Side-chain substitutions in a minibinder against a PIN domain-containing protein

The target was a PIN domain-containing protein from Actinomycetes.

Target sequence: MTFGAVLDANVLVPVALADTLLGAAEAGLFRPLWSGRILAEVRSAVLRVRPELAPARVDARLHAMNAAFEDALVTGWEPLVDGIVLGDDPDDRHVVATALRGGAEAVVTSNLSDFPEPAMTGLGLHAVSADDFLLDLADLDSDAMLAVVRRQAAVKTRPPLTVGDVLAALARAGVPRFAAHVRAIVV

Starting minibinder sequence: MYEELKEKYKKAMERMKNSGKPSSSSLVHLRMFEHKLKKELIKELGGDEELQEELEELFAETEELE

Computed backbone of the complex, before any changes:
């Protein structure tokens, strides 16, 4: 079975980053997992950052994600929450419950402090940054990751984007080391 | 493909052995390779029993790092 990882809401909010992660999953490099609550947090955060977007557009994108990755939606995690200890802030216990129920080995997040290492290790889990995660995937299959980024640029037509534009957006989205790594390969 | 991935795994494992405490990123990295190797063994090599045993011995070394 392909390596499974839960995508925390914060790595799904920046569109460029989400598209790269989901492109890697579509290429078969990892199995993405999320829950209805994670997607609700994505929806809320996107509308807060971009209040001009029609909620129906955001809902359509989330629906498309579930349709493209039919095994990604984890259900039945709720009863696990009360047994999870993450430290002082329980707000992210649902992410850990999703990982446990879905059989993931990692949580990909932009905020590692939400997932203290002692608590995660005690559950057989690891929290990793999106930057480290993408670099690990590039080492696993460099040609596939390059193809993901090139396809991501190629599908944009309004306005057209270069690979350089995608890499700049990725650096701004919190994965500057991955962006630099890919830039070095392409020129 | 299988042999190339196995050599990358061995190099990553040796790098982690030479470091102090393995990081979460390093452990995730090795686990990614383990899943890929198991999949390629079935796909390209028919799940050969001798290769399966060899692979399990290799993975056991990683478990000692945790």
């Amino acid at each position: 079975m392909t390596f499974g990882a839960v995508l925390d809401a914060n790595v799904l909010v920046p569109v460029a980053l989400a598209d790269t992660l989901l492109g890697a999953a579509e290429a078969g490099l990892f199995r993405p997992l999320w829950s209805g609550r994670i997607l609700a947090e994505v929806r809320s955060a996107v509308l807060r950052v971009r209040p001009e977007l029609a909620p129906a557009r955001v809902d359509a994108r989330l629906h498309a994600m579930n349709a493209a990755f039919e095994d990604a939606l984890v259900t039945g995690w709720e009863p696990l929450v009360d047994g999870i200890v993450l430290g002082d802030d329980p707000d992210d216990r649902h992410v850990v419950a999703t990982a446990l129920r879905g059989g993931a080995e990692a949580v990909v997040t932009s905020n590692l402090s939400d997932f203290p290492e002692p608590a995660m290790t005690g559950l057989g889990l690891h929290a990793v940054s999106a930057d480290d995660f993408l670099l690990d995937l590039a080492d696993l299959d460099s040609d596939a990751m390059l193809a993901v980024v090139r396809r991501q640029a190629a599908v944009k037509t309004r306005p057209p984007l270069t690979v350089g534009d995608v890499l700049a957006a990725l650096a701004r989205a919190g994965v500057p080391r991955f962006a630099a790594h890919v830039r070095a390969i392409v020129v | 493909m299988y042999e190339e991935l196995k050599e990358k795994y061995k190099k990553a494992m040796e790098r982690m052995k030479n470091s102090g405490k393995p990081s979460s990123s390093s452990l995730v990295h090795l686990r990614m390779f383990e899943h890929k190797l198991k999949k390629e063994l079935i796909k390209e090599l028919g799940g050969d029993e001798e290769l399966q045993e060899e692979l399990e011995e290799l993975f056991a070394e990683t478990e000692e790092l945790e």

Every structure described here, and every gain, loss or lack of change, was estimated by computation rather than measured.

The first variant carried Lys8Leu in the binder's first helix, where lysine hydrogen-bonded to the backbone of target Asp139. It was predicted to be damaging. Leucine made no lasting target contact and, farther away, binder Lys39 lost its hydrogen bond to target Thr2, although binder Lys36 gained a salt bridge to target Asp141. Leucine may have been too short and nonpolar to replace lysine. The starting design remained the current lead.

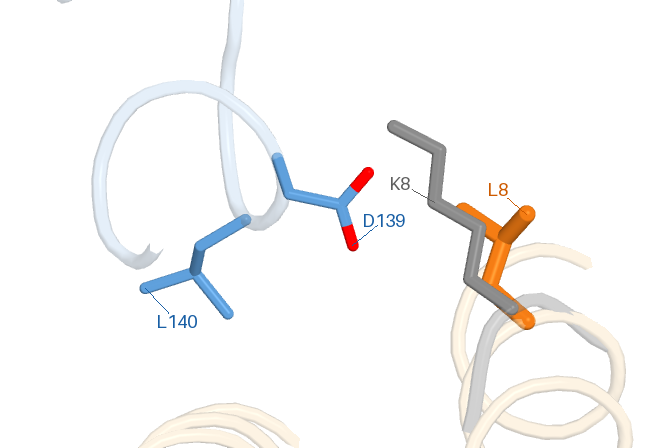
Lys8Leu near target Asp139 and Leu140, with the old side chain in gray, the new one in orange and target residues in blue. Dashes in these pictures mark polar contacts in a single prediction; only those that persist from model to model count as bonds in the text.

Lys21Arg/Met32Phe changed a loop residue with no steady target contact and a second-helix methionine that lay against target Phe3, Phe133, Asp136, Leu137 and Leu140. This variant was expected to be a far weaker binder, and no reliable bound arrangement emerged. A rigid ring may not have fitted the largely hydrophobic site that held the flexible methionine, though neither substitution was tested alone.

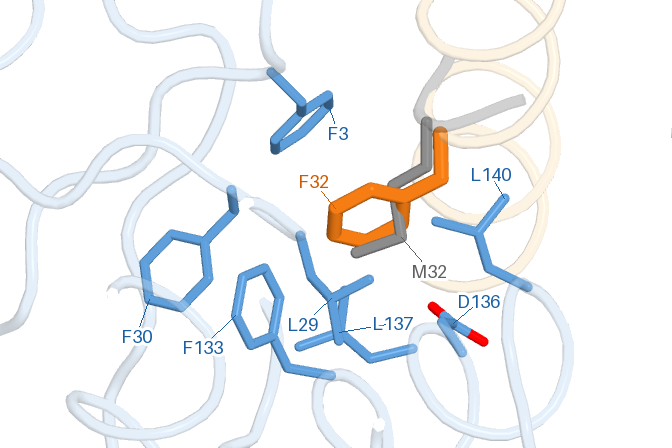
Met32Phe among target residues including Phe3, Phe133, Asp136, Leu137 and Leu140.

Asn18Asp altered a first-helix residue that had no persistent contact with the target. It was predicted to be tolerated. Aspartate also stayed clear, which probably explained why the added charge mattered little. The current lead was unchanged.

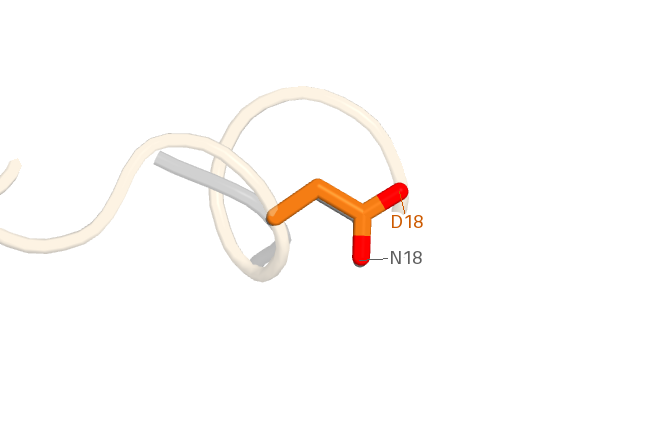
Asn18Asp, with no target residue close enough to be drawn.

Leu27Trp/Met32Arg replaced a leucine resting on target His126 along with the methionine in the hydrophobic site. The pair was predicted to destabilize the complex severely, and the binder could not be placed with confidence. Burying a charge among nonpolar side chains is costly, making arginine a plausible cause, but the bulky tryptophan could have contributed.

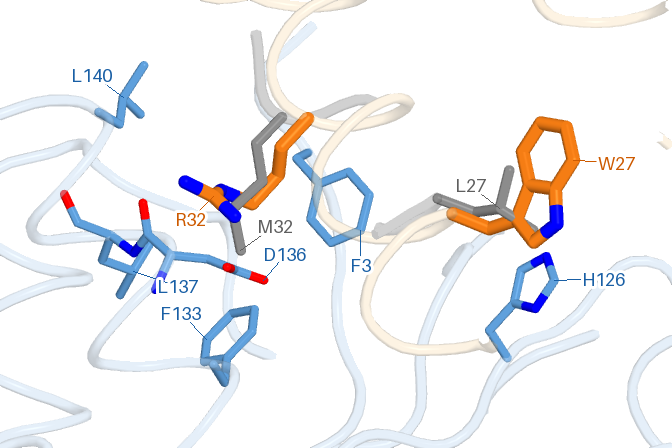
Leu27Trp/Met32Arg with target Phe3, His126, Phe133, Asp136, Leu137 and Leu140.

Lys8Met/Ser24Ala removed the lysine that bonded to target Asp139 and a second-helix serine that both touched and hydrogen-bonded to target His126. The predicted effect was neutral, and the variant was not kept. Methionine grazed Asp139 and Leu140, alanine still lay against His126, and binder Lys36 again paired with target Asp141. Neither lost hydrogen bond seemed indispensable, so the earlier leucine result probably reflected more than a missing bond.

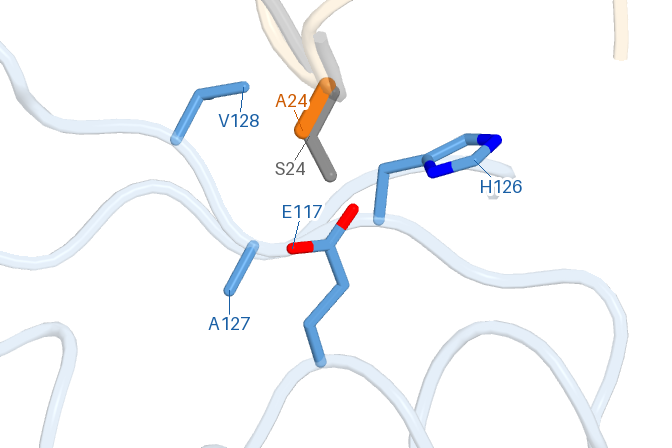
Ser24Ala beside target Glu117, His126, Ala127 and Val128.

His35Thr replaced a second-helix histidine that contacted target Thr2, Phe3 and Glu105 and hydrogen-bonded to Glu105 and the Met1 backbone. The substitution was expected to hurt. Threonine touched Met1, Thr2 and Phe3, but made neither bond and missed Glu105. Binder Val28 gained contact with target Ala106, while binder Met32 lost Leu140 and Lys39 lost its bond to Thr2. The smaller side chain probably covered this surface less well.

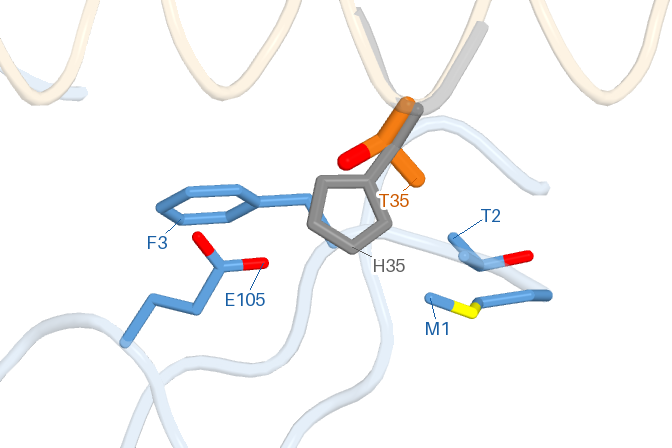
His35Thr with target Met1, Thr2, Phe3 and Glu105.

Leu27Tyr/His35Phe put new rings in place of the leucine on target His126 and the histidine bridging target Met1 and Glu105. Both together were predicted to be tolerated, without displacing the current lead. Tyrosine stayed on His126, and phenylalanine spanned Met1, Thr2, Phe3 and Glu105. Histidine's hydrogen bonds were gone, as was that of binder Lys39. Set beside the threonine result, this suggested that a broad ring mattered more at position 35 than hydrogen bonding, unless tyrosine masked a loss.

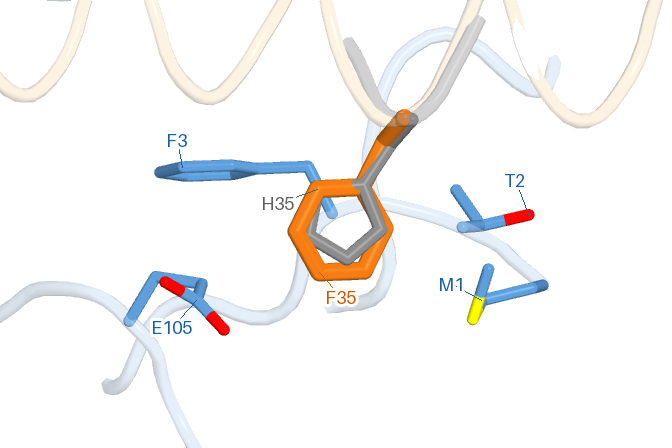
His35Phe with target Met1, Thr2, Phe3 and Glu105.

Leu5Trp/Lys36Glu involved a first-helix leucine that brushed target Leu140 and a second-helix lysine that leaned on it. A weaker binder was expected. The new residues made similar contacts, but binder Ser24 lost its bond to target His126. Repulsion between glutamate and nearby target Asp139 or Asp141 was possible, although the contacts did not establish a cause.

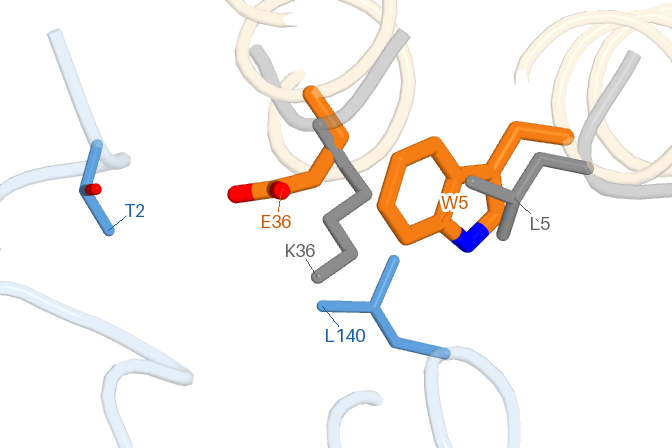
Leu5Trp/Lys36Glu with target Thr2 and Leu140.

Ser23Thr/Lys39Glu combined a loop position lacking steady target contact with the second-helix lysine that hydrogen-bonded to target Thr2. The combination was predicted to be advantageous and became the current lead. Thr23 stayed off the target, whereas Glu39 settled against Thr2 and bonded to both its side chain and backbone, although binder Met32 lost contact with target Leu140. A carboxylate can accept hydrogen bonds from both a hydroxyl and a backbone amide, which may explain the gain, but the substitutions were not separated.

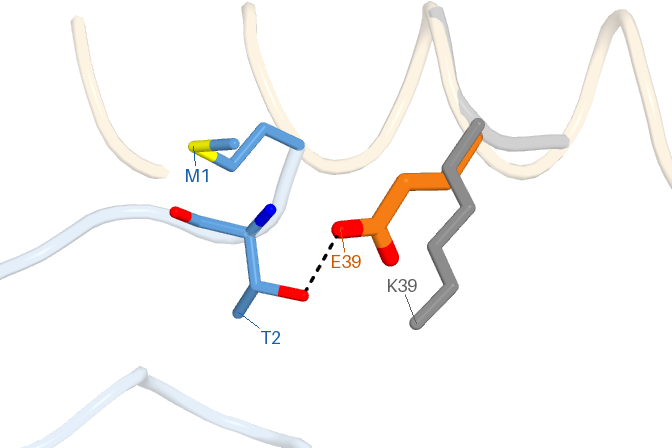
Lys39Glu beside target Met1 and Thr2.

Arg31Tyr/Glu39Lys undid that glutamate's grip on target Thr2 and replaced a second-helix arginine that lay on target Phe3 and formed a salt bridge with Glu105. This was predicted to be highly damaging. Tyrosine kept only the Phe3 contact, lysine bonded to Thr2 without the backbone bond or packing, and binder Ser24 lost its bond to target His126. Weakening neighboring polar anchors together probably compounded the cost.

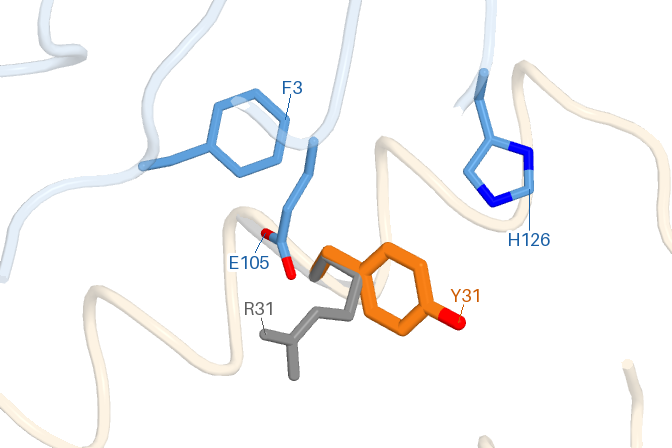
Arg31Tyr with target Phe3, Glu105 and His126.

Val28Ala shortened a second-helix residue nestled against target Phe3, His126 and Val128. It was predicted to destabilize the complex. Alanine reached only His126, and binder Ser24 no longer bonded to that residue. Removing valine's methyl branches likely left a gap in the hydrophobic packing.

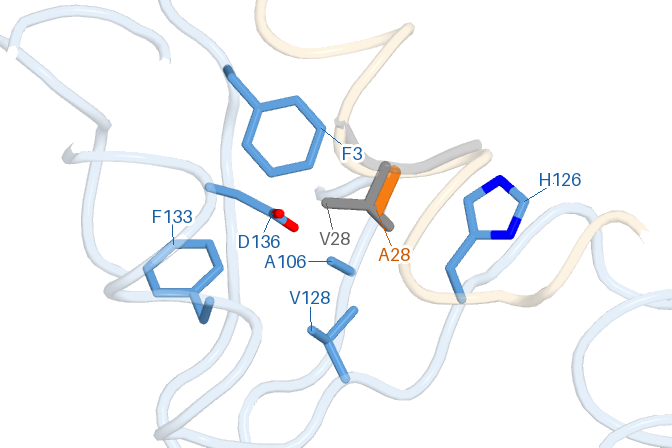
Val28Ala among target residues including Phe3, Ala106, His126 and Val128.

Ser24Ile exchanged the serine bonded to target His126 for a larger, branched residue. It was expected to hurt considerably. Isoleucine pressed against target Glu117 and His126 without hydrogen bonding, and binder Leu27 lost contact with His126. Because alanine had been tolerated in an earlier pair, excess bulk was a likelier cause than the missing hydroxyl.

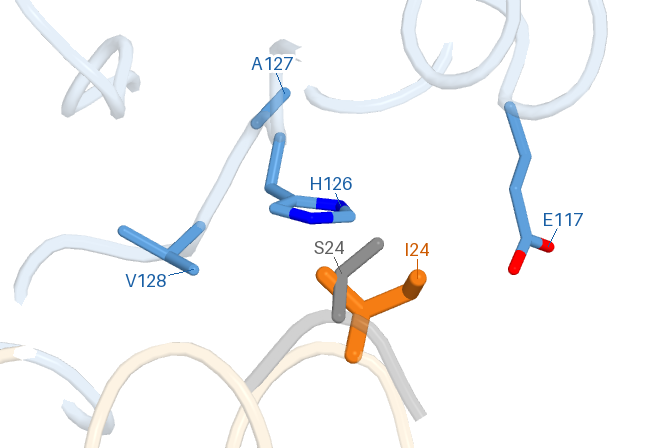
Ser24Ile beside target Glu117, His126, Ala127 and Val128.

Arg31Gln changed only the arginine that touched target Phe3 and paired with Glu105. A weaker binder was the expected result. Glutamine contacted both residues but, being uncharged, could not form a salt bridge. As with tyrosine, the result was consistent with a preference for a long, positive side chain beside Glu105.

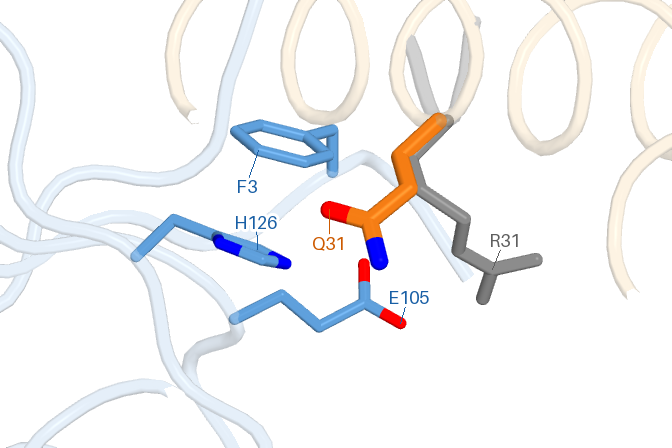
Arg31Gln with target Phe3, Glu105 and His126.

Leu27Ile/Met32Ile altered the leucine on target His126 and the methionine then touching target Phe3, Phe133, Asp136 and Leu137. The pair was predicted to stabilize the complex and was carried forward as the current lead. Ile27 stayed on His126, while Ile32 kept the methionine's partners and regained Leu140. Binder Ser24 and Ser25 gained hydrogen bonds to target Glu117 and Asp132, respectively, although Ser25 lost packing against Asp132 and binder His29 against Asp139. Compact aliphatic side chains may have seated the helix better, but neither could be credited alone.

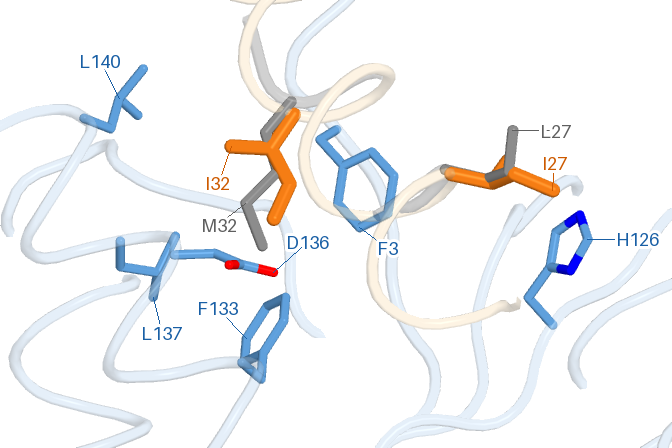
Leu27Ile/Met32Ile with target Phe3, His126, Phe133, Asp136, Leu137 and Leu140.

Lys36Ala trimmed the lysine lying against target Leu140. It was predicted to make little difference and was not adopted. Alanine still touched Leu140, though binder Ile32 no longer did. The contact probably came from the base of the side chain, with the positive charge adding little.

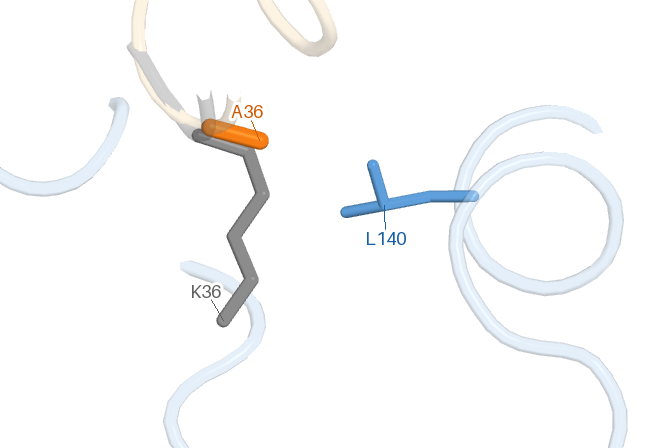
Lys36Ala beside target Leu140.

Glu66Val changed the binder's C-terminal residue, which had no stable contact with the target. It was expected to help, and it gave the new current lead. Valine made no steady contact either, and binder Arg31 lost its salt bridge to target Glu105, showing that this pairing was not essential in the model. The contacts did not explain the gain.

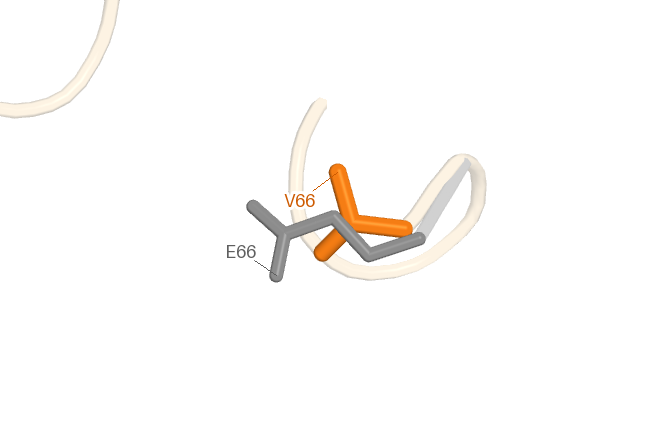
Glu66Val, with no target residue near enough to be drawn.

The best design overall carried Ser23Thr/Leu27Ile/Met32Ile/Lys39Glu/Glu66Val. It had a confidently modelled interface and was expected to be a far stronger binder than the starting design.

Final sequence: MYEELKEKYKKAMERMKNSGKPTSSSIVHLRIFEHKLKEELIKELGGDEELQEELEELFAETEELV

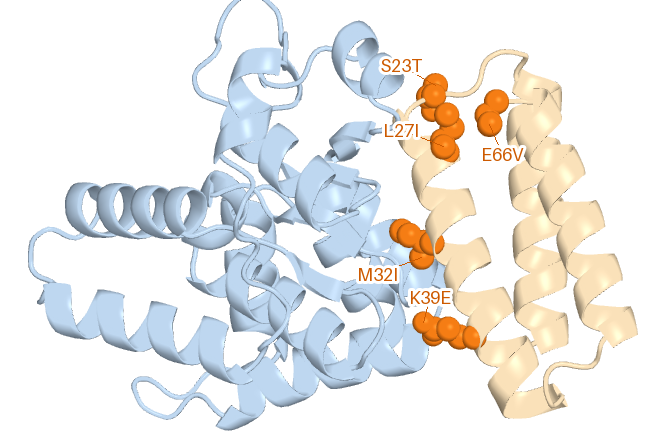
The final complex, with the target in pale blue, the binder in pale orange and side chains that differ from the start as orange spheres.

The predictions favored an interface carried by the binder's second helix, with branched aliphatic residues at its center: valine at 28 against target Phe3, His126 and Val128, and isoleucine at 32 against Phe3, Phe133, Leu137 and Leu140, accompanied by isoleucine at 27 on His126. Around these, they favored a small residue at binder position 24, arginine at 31, a ring at 35 over the target's N-terminus, and glutamate at 39 to bond with target Thr2. They argued against bulk at 24, smaller side chains at 28 or 35, glutamine at 31 and leucine at 8. On the less certain evidence of paired substitutions, they also disfavored phenylalanine or arginine at 32, tyrosine at 31 and glutamate at 36.